Side-chain replacements in an antibody Fv against bacterial CutA

A strand-borne tryptophan was the most distinctive residue of this site on CutA, the bacterial divalent-cation tolerance protein. The site also included an acidic patch, a loop and the faces of two helices.

Target: MAEAVVAMTTTNTEREAKSLASLLVSKRCAACVQIVSKINSVYEWEGEIHSDQEYLLMIKTQEKLVDKVKNLIIENHSYEVPEFLVLPVVDSTEDYMNWICRVTK

Starting Fv: VH: QVQLVQSGAEVKKPGSSVKVSCKASGYTFTSLRINWVRQAPGQGLEWMGRINPYNGNTDYNGKFKGRVTITADKSTSTAYMELSSLRSEDTAVYYCARPGLKPRALHYWGQGTLVTVSS VL: DIVMTQTPLSLPVTPGEPASISCRSSKSFDDPLALNLIYWYLQKPGQSPQLLIYQLSLRASGVPDRFSGSGSGTDFTLKISRVEAEDVGVYYCAQDLNRRPTFGGGTKVEIK

The two are predicted to dock like this:
């Protein structure tokens, strides 16, 4: 029935991470947003290897709300091409799943 | 190194059209949107529109009321901006510009193309 | 469209002195996320614009630390702590809310 996902995005500042998290929760399109600070993102861009400090957002929501979350992130994110990846939740507790459904939509 | 190289200056008569090219190099052309911005003599900057070269999707400044058409040719890594029904107030330097991967702001700019509209 | 209004239009400066440029928006940027969409550009004489400040206050690569951006609501400021001769040109503030960029009218900084 209800299907949970973890959506992921990153920011270059903690302030933006907190603001996006607050936006998503206040719009009821995320039950919880966890912010993992001081991650290192290593990638190739324009022929160079980059290593940047970033903040990872782990967004717990329902699958049916993914498009709403994606659109809010795209509209409000400071990056031109923000990360947005969605992972399925294959298992959880009944009480936690019920909570996700109660607080989102 | 990222470069945006534009076509040369043009002199046009009112009522005609101009098509300015912007050849991109030093990065994957389809990975980022190309924006067009103009600057009339002694004036500030005005955003005209942009194209996503990957899928051809465009966004336009409504001020131009369909007079602007932005296209991209993946095979030549070249974006184009065509402005039709030219008026004397369209005399300007026309820039193509591209954001960085992370900042939305326009980080890379072409050298500019002067278009003069006079009778 | 969000109108960005810059003052002053012309700013003659003496090298080594501070300079301050104001930019006022027609819409309040109360949302902290919207503030990340405030930028500053410099157009040196005979050159294309170059990015100076993004996300309100972050310096683009290669921009000296004498440049700083700040602001909130409708009022945004670019400061140059000690102006150098290479800093002459026209400064533009800009915003990109709703993916619809608009630019200020420009402030010409010149040595007096």

Every structure and binding outcome here was computed, and none was measured. Numbering is sequential along each chain. Antibody residues are marked VH or VL, and unmarked numbered residues are CutA's. Each candidate was made from the best design so far, the reference, and compared with it.

1. VH Gly100→Ala / VL Leu58→Ile probably made no difference to binding. In CDR-H3, alanine only grazed Glu80, as glycine had. In CDR-L2, leucine had brushed Asn12 and Thr13, and isoleucine brushed just Asn12. Both positions seemed too loosely engaged for such small changes to matter.

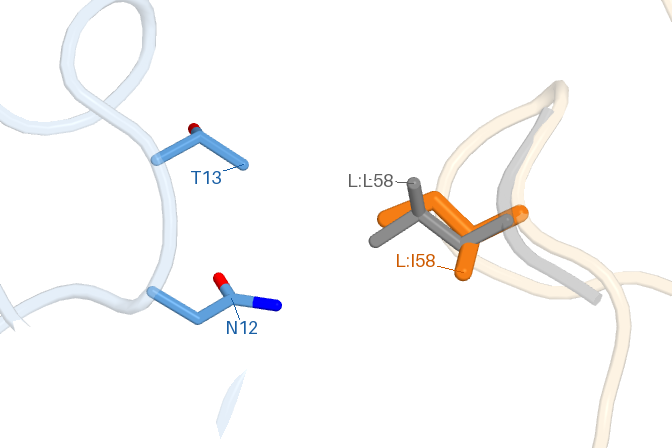
VL Leu58→Ile beside Asn12 and Thr13, with the old side chain gray, the new one orange and target residues blue. In every panel, a dashed line is a polar contact in that particular model; the text goes by what most predictions agree on, which may be fewer bonds.

2. Predicted binding, given VH Lys102→Ser, dropped sharply. This CDR-H3 lysine had lain against Tyr43 and Tyr79, formed salt bridges with Asp52 and Glu54, and made backbone hydrogen bonds with Tyr79 and Glu80. The serine version could not be placed reliably on the target. Serine presumably lacked both the reach and the charge for this acidic patch.

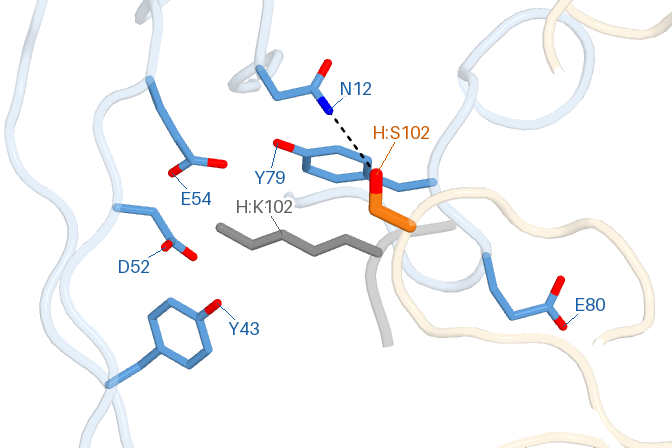
VH Lys102→Ser with Tyr43, Asp52, Glu54, Tyr79 and Glu80.

3. The Fv was altered by VL Leu37→Phe, and its modelled grip tightened. The CDR-L1 leucine had scarcely reached His77 and Ser78. Phenylalanine rested against both and against Asn76, while VL Asn36 also settled on Ser78. The larger, flat ring probably filled space that leucine left open. This became the reference.

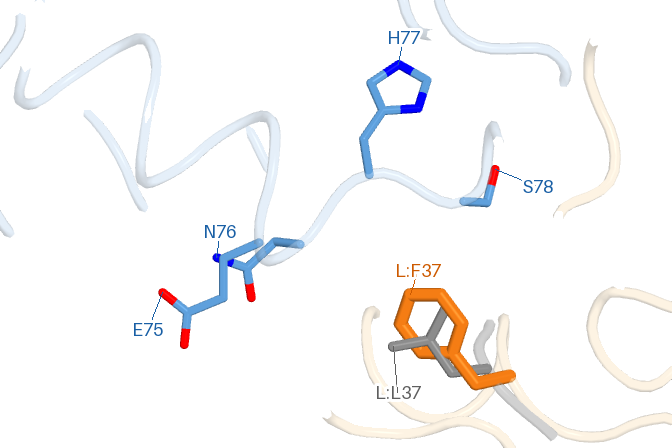
VL Leu37→Phe beside Asn76, His77 and Ser78.

4. VH Leu32→Tyr / VH Leu101→Asp / VH Pro103→Ala was predicted to lower affinity greatly. VH Leu32 in CDR-H1 and VH Leu101 in CDR-H3 had both leaned on Trp45, the latter also on Val81, while the proline had skimmed Ser78 and Glu80. No dependable complex emerged. Putting a carboxylate on a hydrophobic patch was a plausible cause, though the three effects could not be separated.

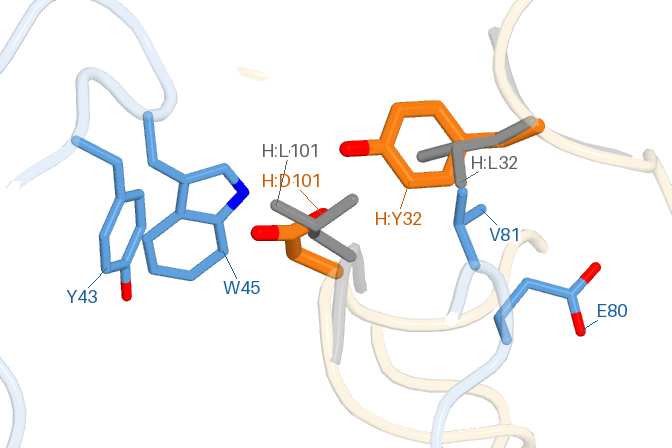
VH Leu101→Asp and VH Leu32→Tyr with Tyr43, Trp45, Glu80 and Val81.

5. The VH Leu101→His / VH Arg104→Lys form performed on a par with the reference in the prediction. Histidine kept Trp45, lost Val81, and gained His50 and a hydrogen bond to Tyr43. Further along CDR-H3, lysine preserved arginine's hydrogen bonds to the backbones of His77 and Ser78 and added one to Ile74. Keeping both packing and positive charge may explain the tolerance.

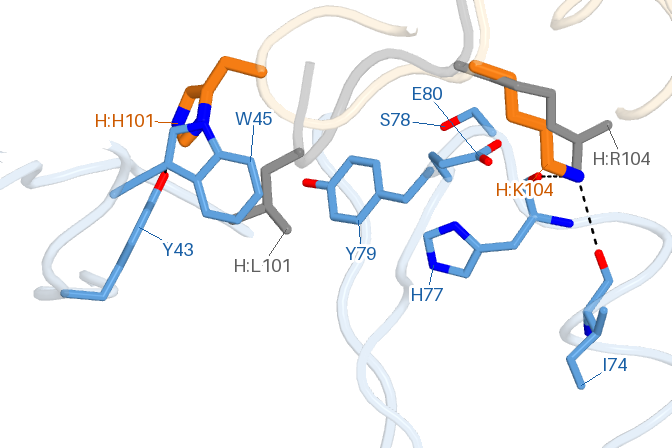
VH Arg104→Lys and VH Leu101→His with Tyr43, Trp45, Ile74, His77 and Ser78.

6. VH Arg98→His / VH Lys102→Leu / VL Arg99→His was expected to impair binding severely. The original residues had all formed salt bridges: VH Arg98 in CDR-H3 with Glu46, VH Lys102 with Asp52 and Glu54, and VL Arg99 in CDR-L3 with Glu80. Leucine is uncharged and histidine mostly so, and no credible binding arrangement was found. Given candidate 2, losing the lysine might have been enough.

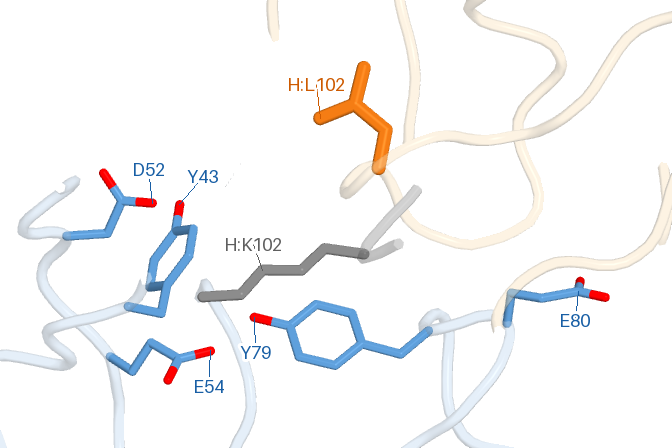
VH Lys102→Leu with Tyr43, Asp52, Glu54 and Tyr79.

7. Computed binding rose with VH Leu101→Met / VL Tyr54→Trp. The longer, flexible methionine kept Trp45 and Val81, extended to Tyr43, and made a backbone hydrogen bond with Glu80. The VL framework tyrosine had only approached Asn12, whereas tryptophan lay across Ser78 and Tyr79. Either could have helped by covering more surface, and both were carried forward.

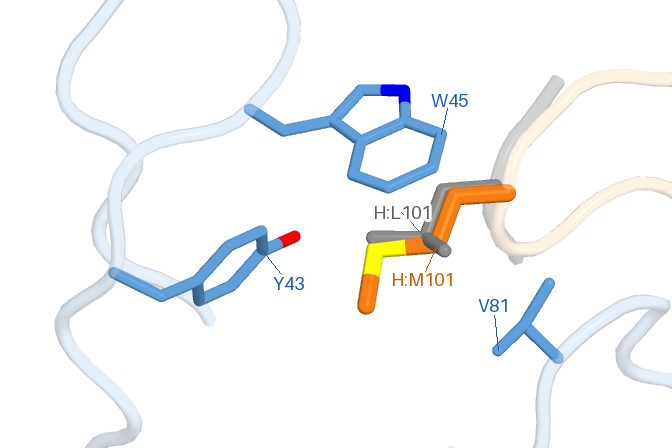
VH Leu101→Met among Tyr43, Trp45 and Val81.

8. After VH Leu32→Ile / VH Gly100→Asn / VL Leu35→Ile, the predicted grip stayed as it was. VH Ile32 retained Trp45 and added Glu80, and the asparagine hydrogen-bonded to Trp45. In CDR-L1, VL Ile35 met Arg15, where leucine had held no lasting contact. Losses elsewhere, VH Val2 from Glu46 and VL Trp54 from Ser78, may have offset these gains.

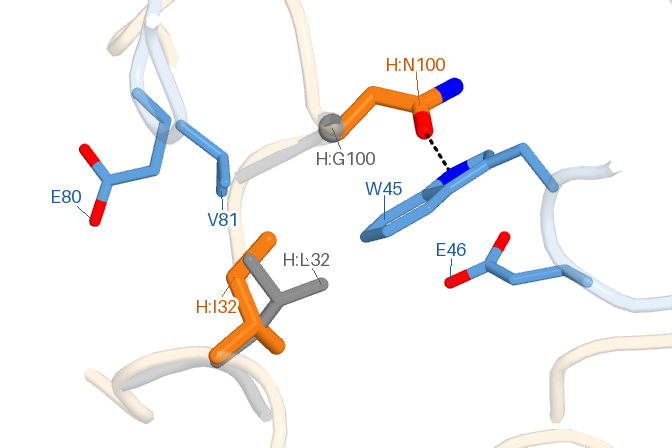
VH Leu32→Ile and VH Gly100→Asn near Trp45, Glu46 and Glu80.

9. VH Ser31→Phe / VL Asn36→Ser / VL Phe37→Tyr was computed to preserve affinity. The new CDR-H1 phenylalanine packed against Trp45, which serine had hardly reached. VL Ser36 exchanged asparagine's hydrogen bonds to Glu16 and Asn76 for one to Arg15, and the tyrosine bonded to the backbone from Glu75 to His77. Such polar bonds often just replace bonds to water, which may explain the lack of gain.

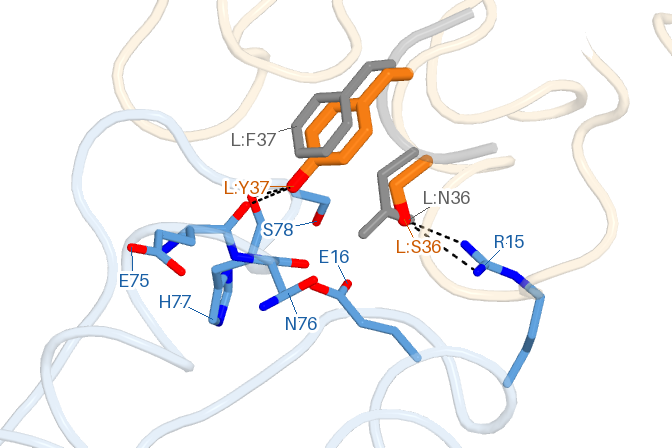
VL Phe37→Tyr and VL Asn36→Ser with Arg15, Glu16, Glu75, Asn76 and His77.

10. The VH Gly26→Met / VH Gly100→Glu / VL Arg99→Phe form was predicted to match the reference. In CDR-H1, methionine gave up glycine's faint touch on Glu46. Glutamate hydrogen-bonded to Trp45 but sat near the like-charged Glu46. Phenylalanine traded the Glu80 salt bridge for packing on Ile74, suggesting that this bridge was dispensable, at least in this combination.

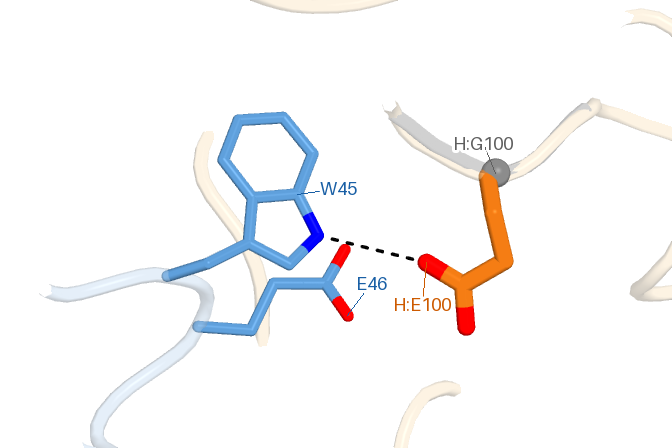
VH Gly100→Glu beside Trp45 and Glu46.

11. VH Arg98→Ile / VH Arg104→Ile / VL Arg99→Lys probably impaired binding heavily. VH Ile98 lost the Glu46 salt bridge, and VL Lys99 lost the one to Glu80. VH Ile104 still lay against the loop but lacked arginine's hydrogen bonds to the Ile74 and His77 backbone. Since candidate 10 had tolerated losing the VL bridge, the VH replacements were the likelier causes.

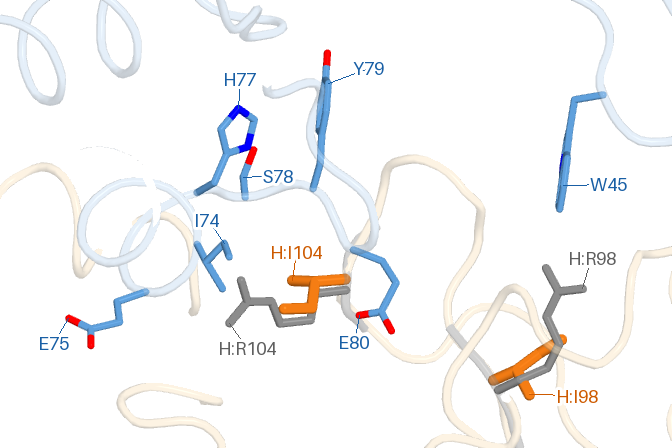
VH Arg104→Ile and VH Arg98→Ile with Trp45, Ile74, His77, Ser78 and Glu80.

12. With VH Leu32→Ile / VL Leu35→Ile, predicted binding stayed level. VH Ile32 shifted from Trp45 to Glu80, and VL Ile35 again met Arg15. VL Asn36 turned from Glu16 and Asn76 toward Arg15. These changes in branching appeared to rearrange contacts without improving the fit.

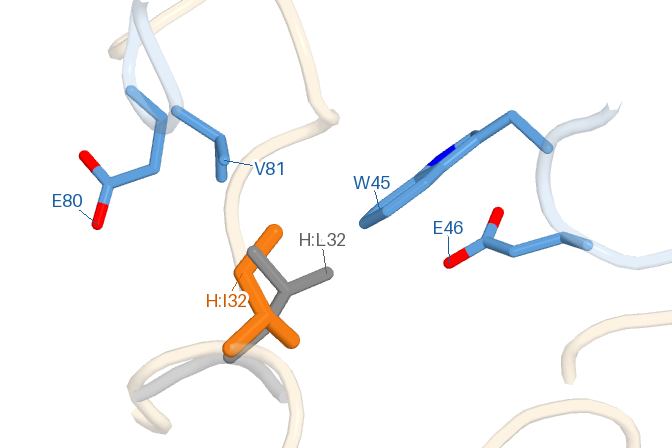
VH Leu32→Ile near Trp45 and Glu80.

13. The replacements VH Gly100→Asn / VL Leu35→Ile / VL Leu56→Lys tightened the modelled grip. Asparagine hydrogen-bonded to Trp45, VL Ile35 packed against Arg15, and VH Lys102 gained a hydrogen bond to Tyr43. In CDR-L2, neither leucine nor lysine held a stable target contact. Candidate 8 had included the first two replacements without benefit, so the lysine or the retained VH Leu32 may have mattered, but the contacts did not settle this. All three entered the reference.

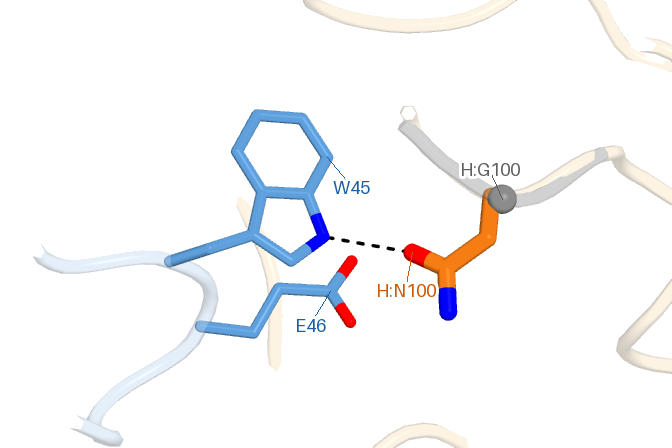
VH Gly100→Asn beside Trp45 and Glu46.

14. VH Arg98→Lys / VH Met101→Ile / VH Lys102→Tyr came out as affinity-lowering in the calculation. VH Lys98 kept the Glu46 salt bridge. Isoleucine held Trp45 and Val81 but fell short of Tyr43. Tyrosine stayed on Tyr79 and hydrogen-bonded to Asp52, yet could not reproduce the salt bridges to Asp52 and Glu54. That lost charge was a likely contributor.

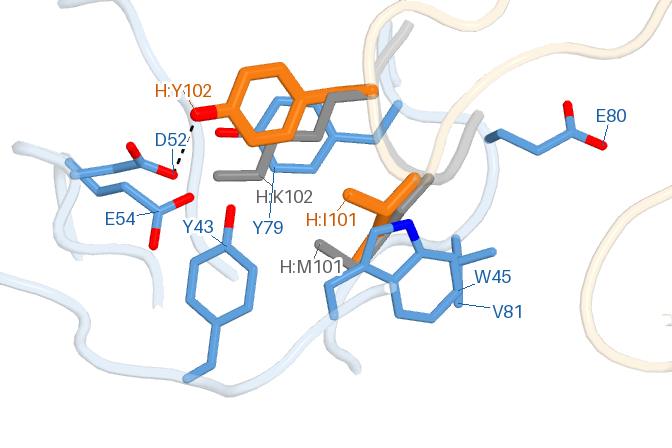
VH Met101→Ile and VH Lys102→Tyr with Tyr43, Trp45, Asp52, Glu54 and Tyr79.

15. The VH Arg104→Leu form was predicted to perform worse than the reference. Leucine kept the Ser78 backbone hydrogen bond and the Glu80 packing, and even added Tyr79, although VH Lys102 lost its bond to Tyr43 and VL Phe37 left His77. With lysine tolerated in candidate 5, the likely preference was for positive charge near Glu80 and the loop's carbonyls.

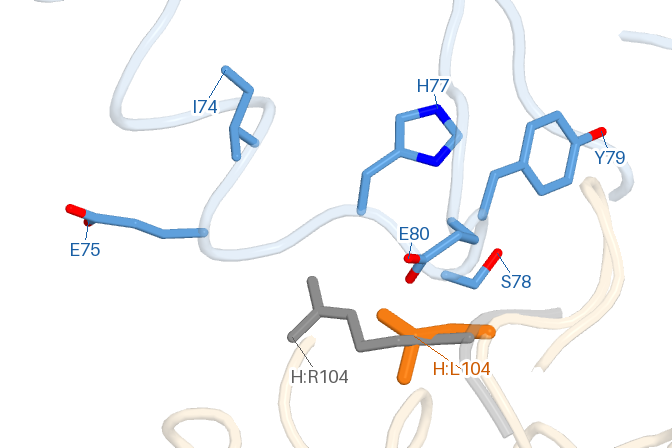
VH Arg104→Leu with His77, Ser78, Tyr79 and Glu80.

16. VL Leu33→Gly / VL Phe37→Gln probably weakened binding drastically. The CDR-L1 leucine had nestled among Ser19, Leu20, Leu23 and Asn76, and glycine left that helical surface almost bare. Glutamine replaced the ring's packing on Asn76 and His77 with a hydrogen bond to the Asn76 backbone. Together they seemed to remove much of this CDR's hydrophobic footing.

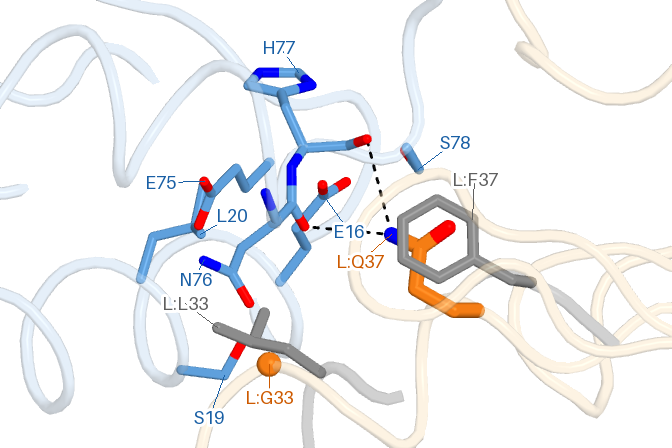
VL Leu33→Gly and VL Phe37→Gln with Ser19, Leu20, Asn76 and His77.

17. Modelled binding fell with VL Trp54→Leu. Tryptophan had spanned Asn12, Ser78 and Tyr79, whereas leucine made no persistent contact. The hydrogen bonds from VH Asn100 to Trp45 and VH Lys102 to Tyr43 also disappeared. This framework position apparently needed a large ring to reach the target.

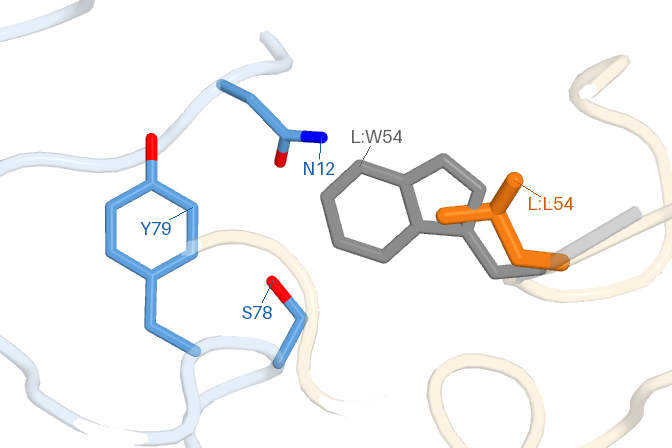
VL Trp54→Leu with Asn12, Ser78 and Tyr79.

Candidate 13 was the best overall, with a confidently modelled interface and far better predicted binding than the start. It carried VH Gly100→Asn / VH Leu101→Met and VL Leu35→Ile / VL Leu37→Phe / VL Tyr54→Trp / VL Leu56→Lys.

Final Fv: VH: QVQLVQSGAEVKKPGSSVKVSCKASGYTFTSLRINWVRQAPGQGLEWMGRINPYNGNTDYNGKFKGRVTITADKSTSTAYMELSSLRSEDTAVYYCARPNMKPRALHYWGQGTLVTVSS VL: DIVMTQTPLSLPVTPGEPASISCRSSKSFDDPLAINFIYWYLQKPGQSPQLLIWQKSLRASGVPDRFSGSGSGTDFTLKISRVEAEDVGVYYCAQDLNRRPTFGGGTKVEIK

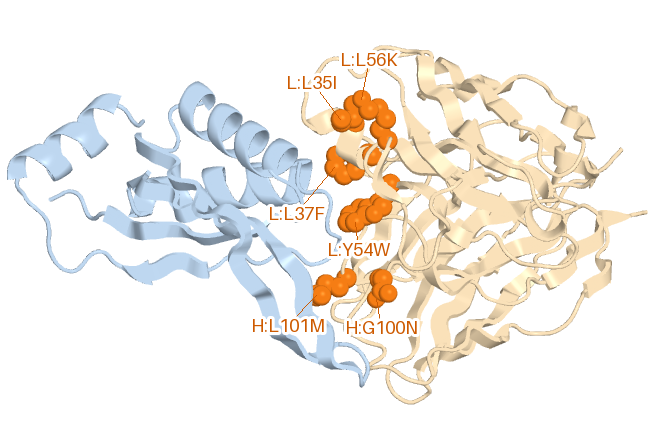
The final complex, with CutA pale blue, the Fv pale orange and side chains that differ from the start as orange spheres.

The predictions favored a positively charged CDR-H3, with lysine at VH 102 reaching Asp52 and Glu54, and arginine or possibly lysine at VH 104 beside the His77–Glu80 loop. They also favored methionine at VH 101 across Tyr43, Trp45 and Val81, and a basic VH 98 facing Glu46, though neither position was tested alone.

On VL they favored bulk: an aromatic ring at 37 against Asn76 and His77, tryptophan at 54 over Ser78 and Tyr79, and probably leucine at 33 against Leu20 and Leu23. The changes to avoid were removing the charge at VH 102 or 104, shrinking those VL side chains and, less certainly, placing an acid at VH 101. Extra contacts alone often brought no predicted gain.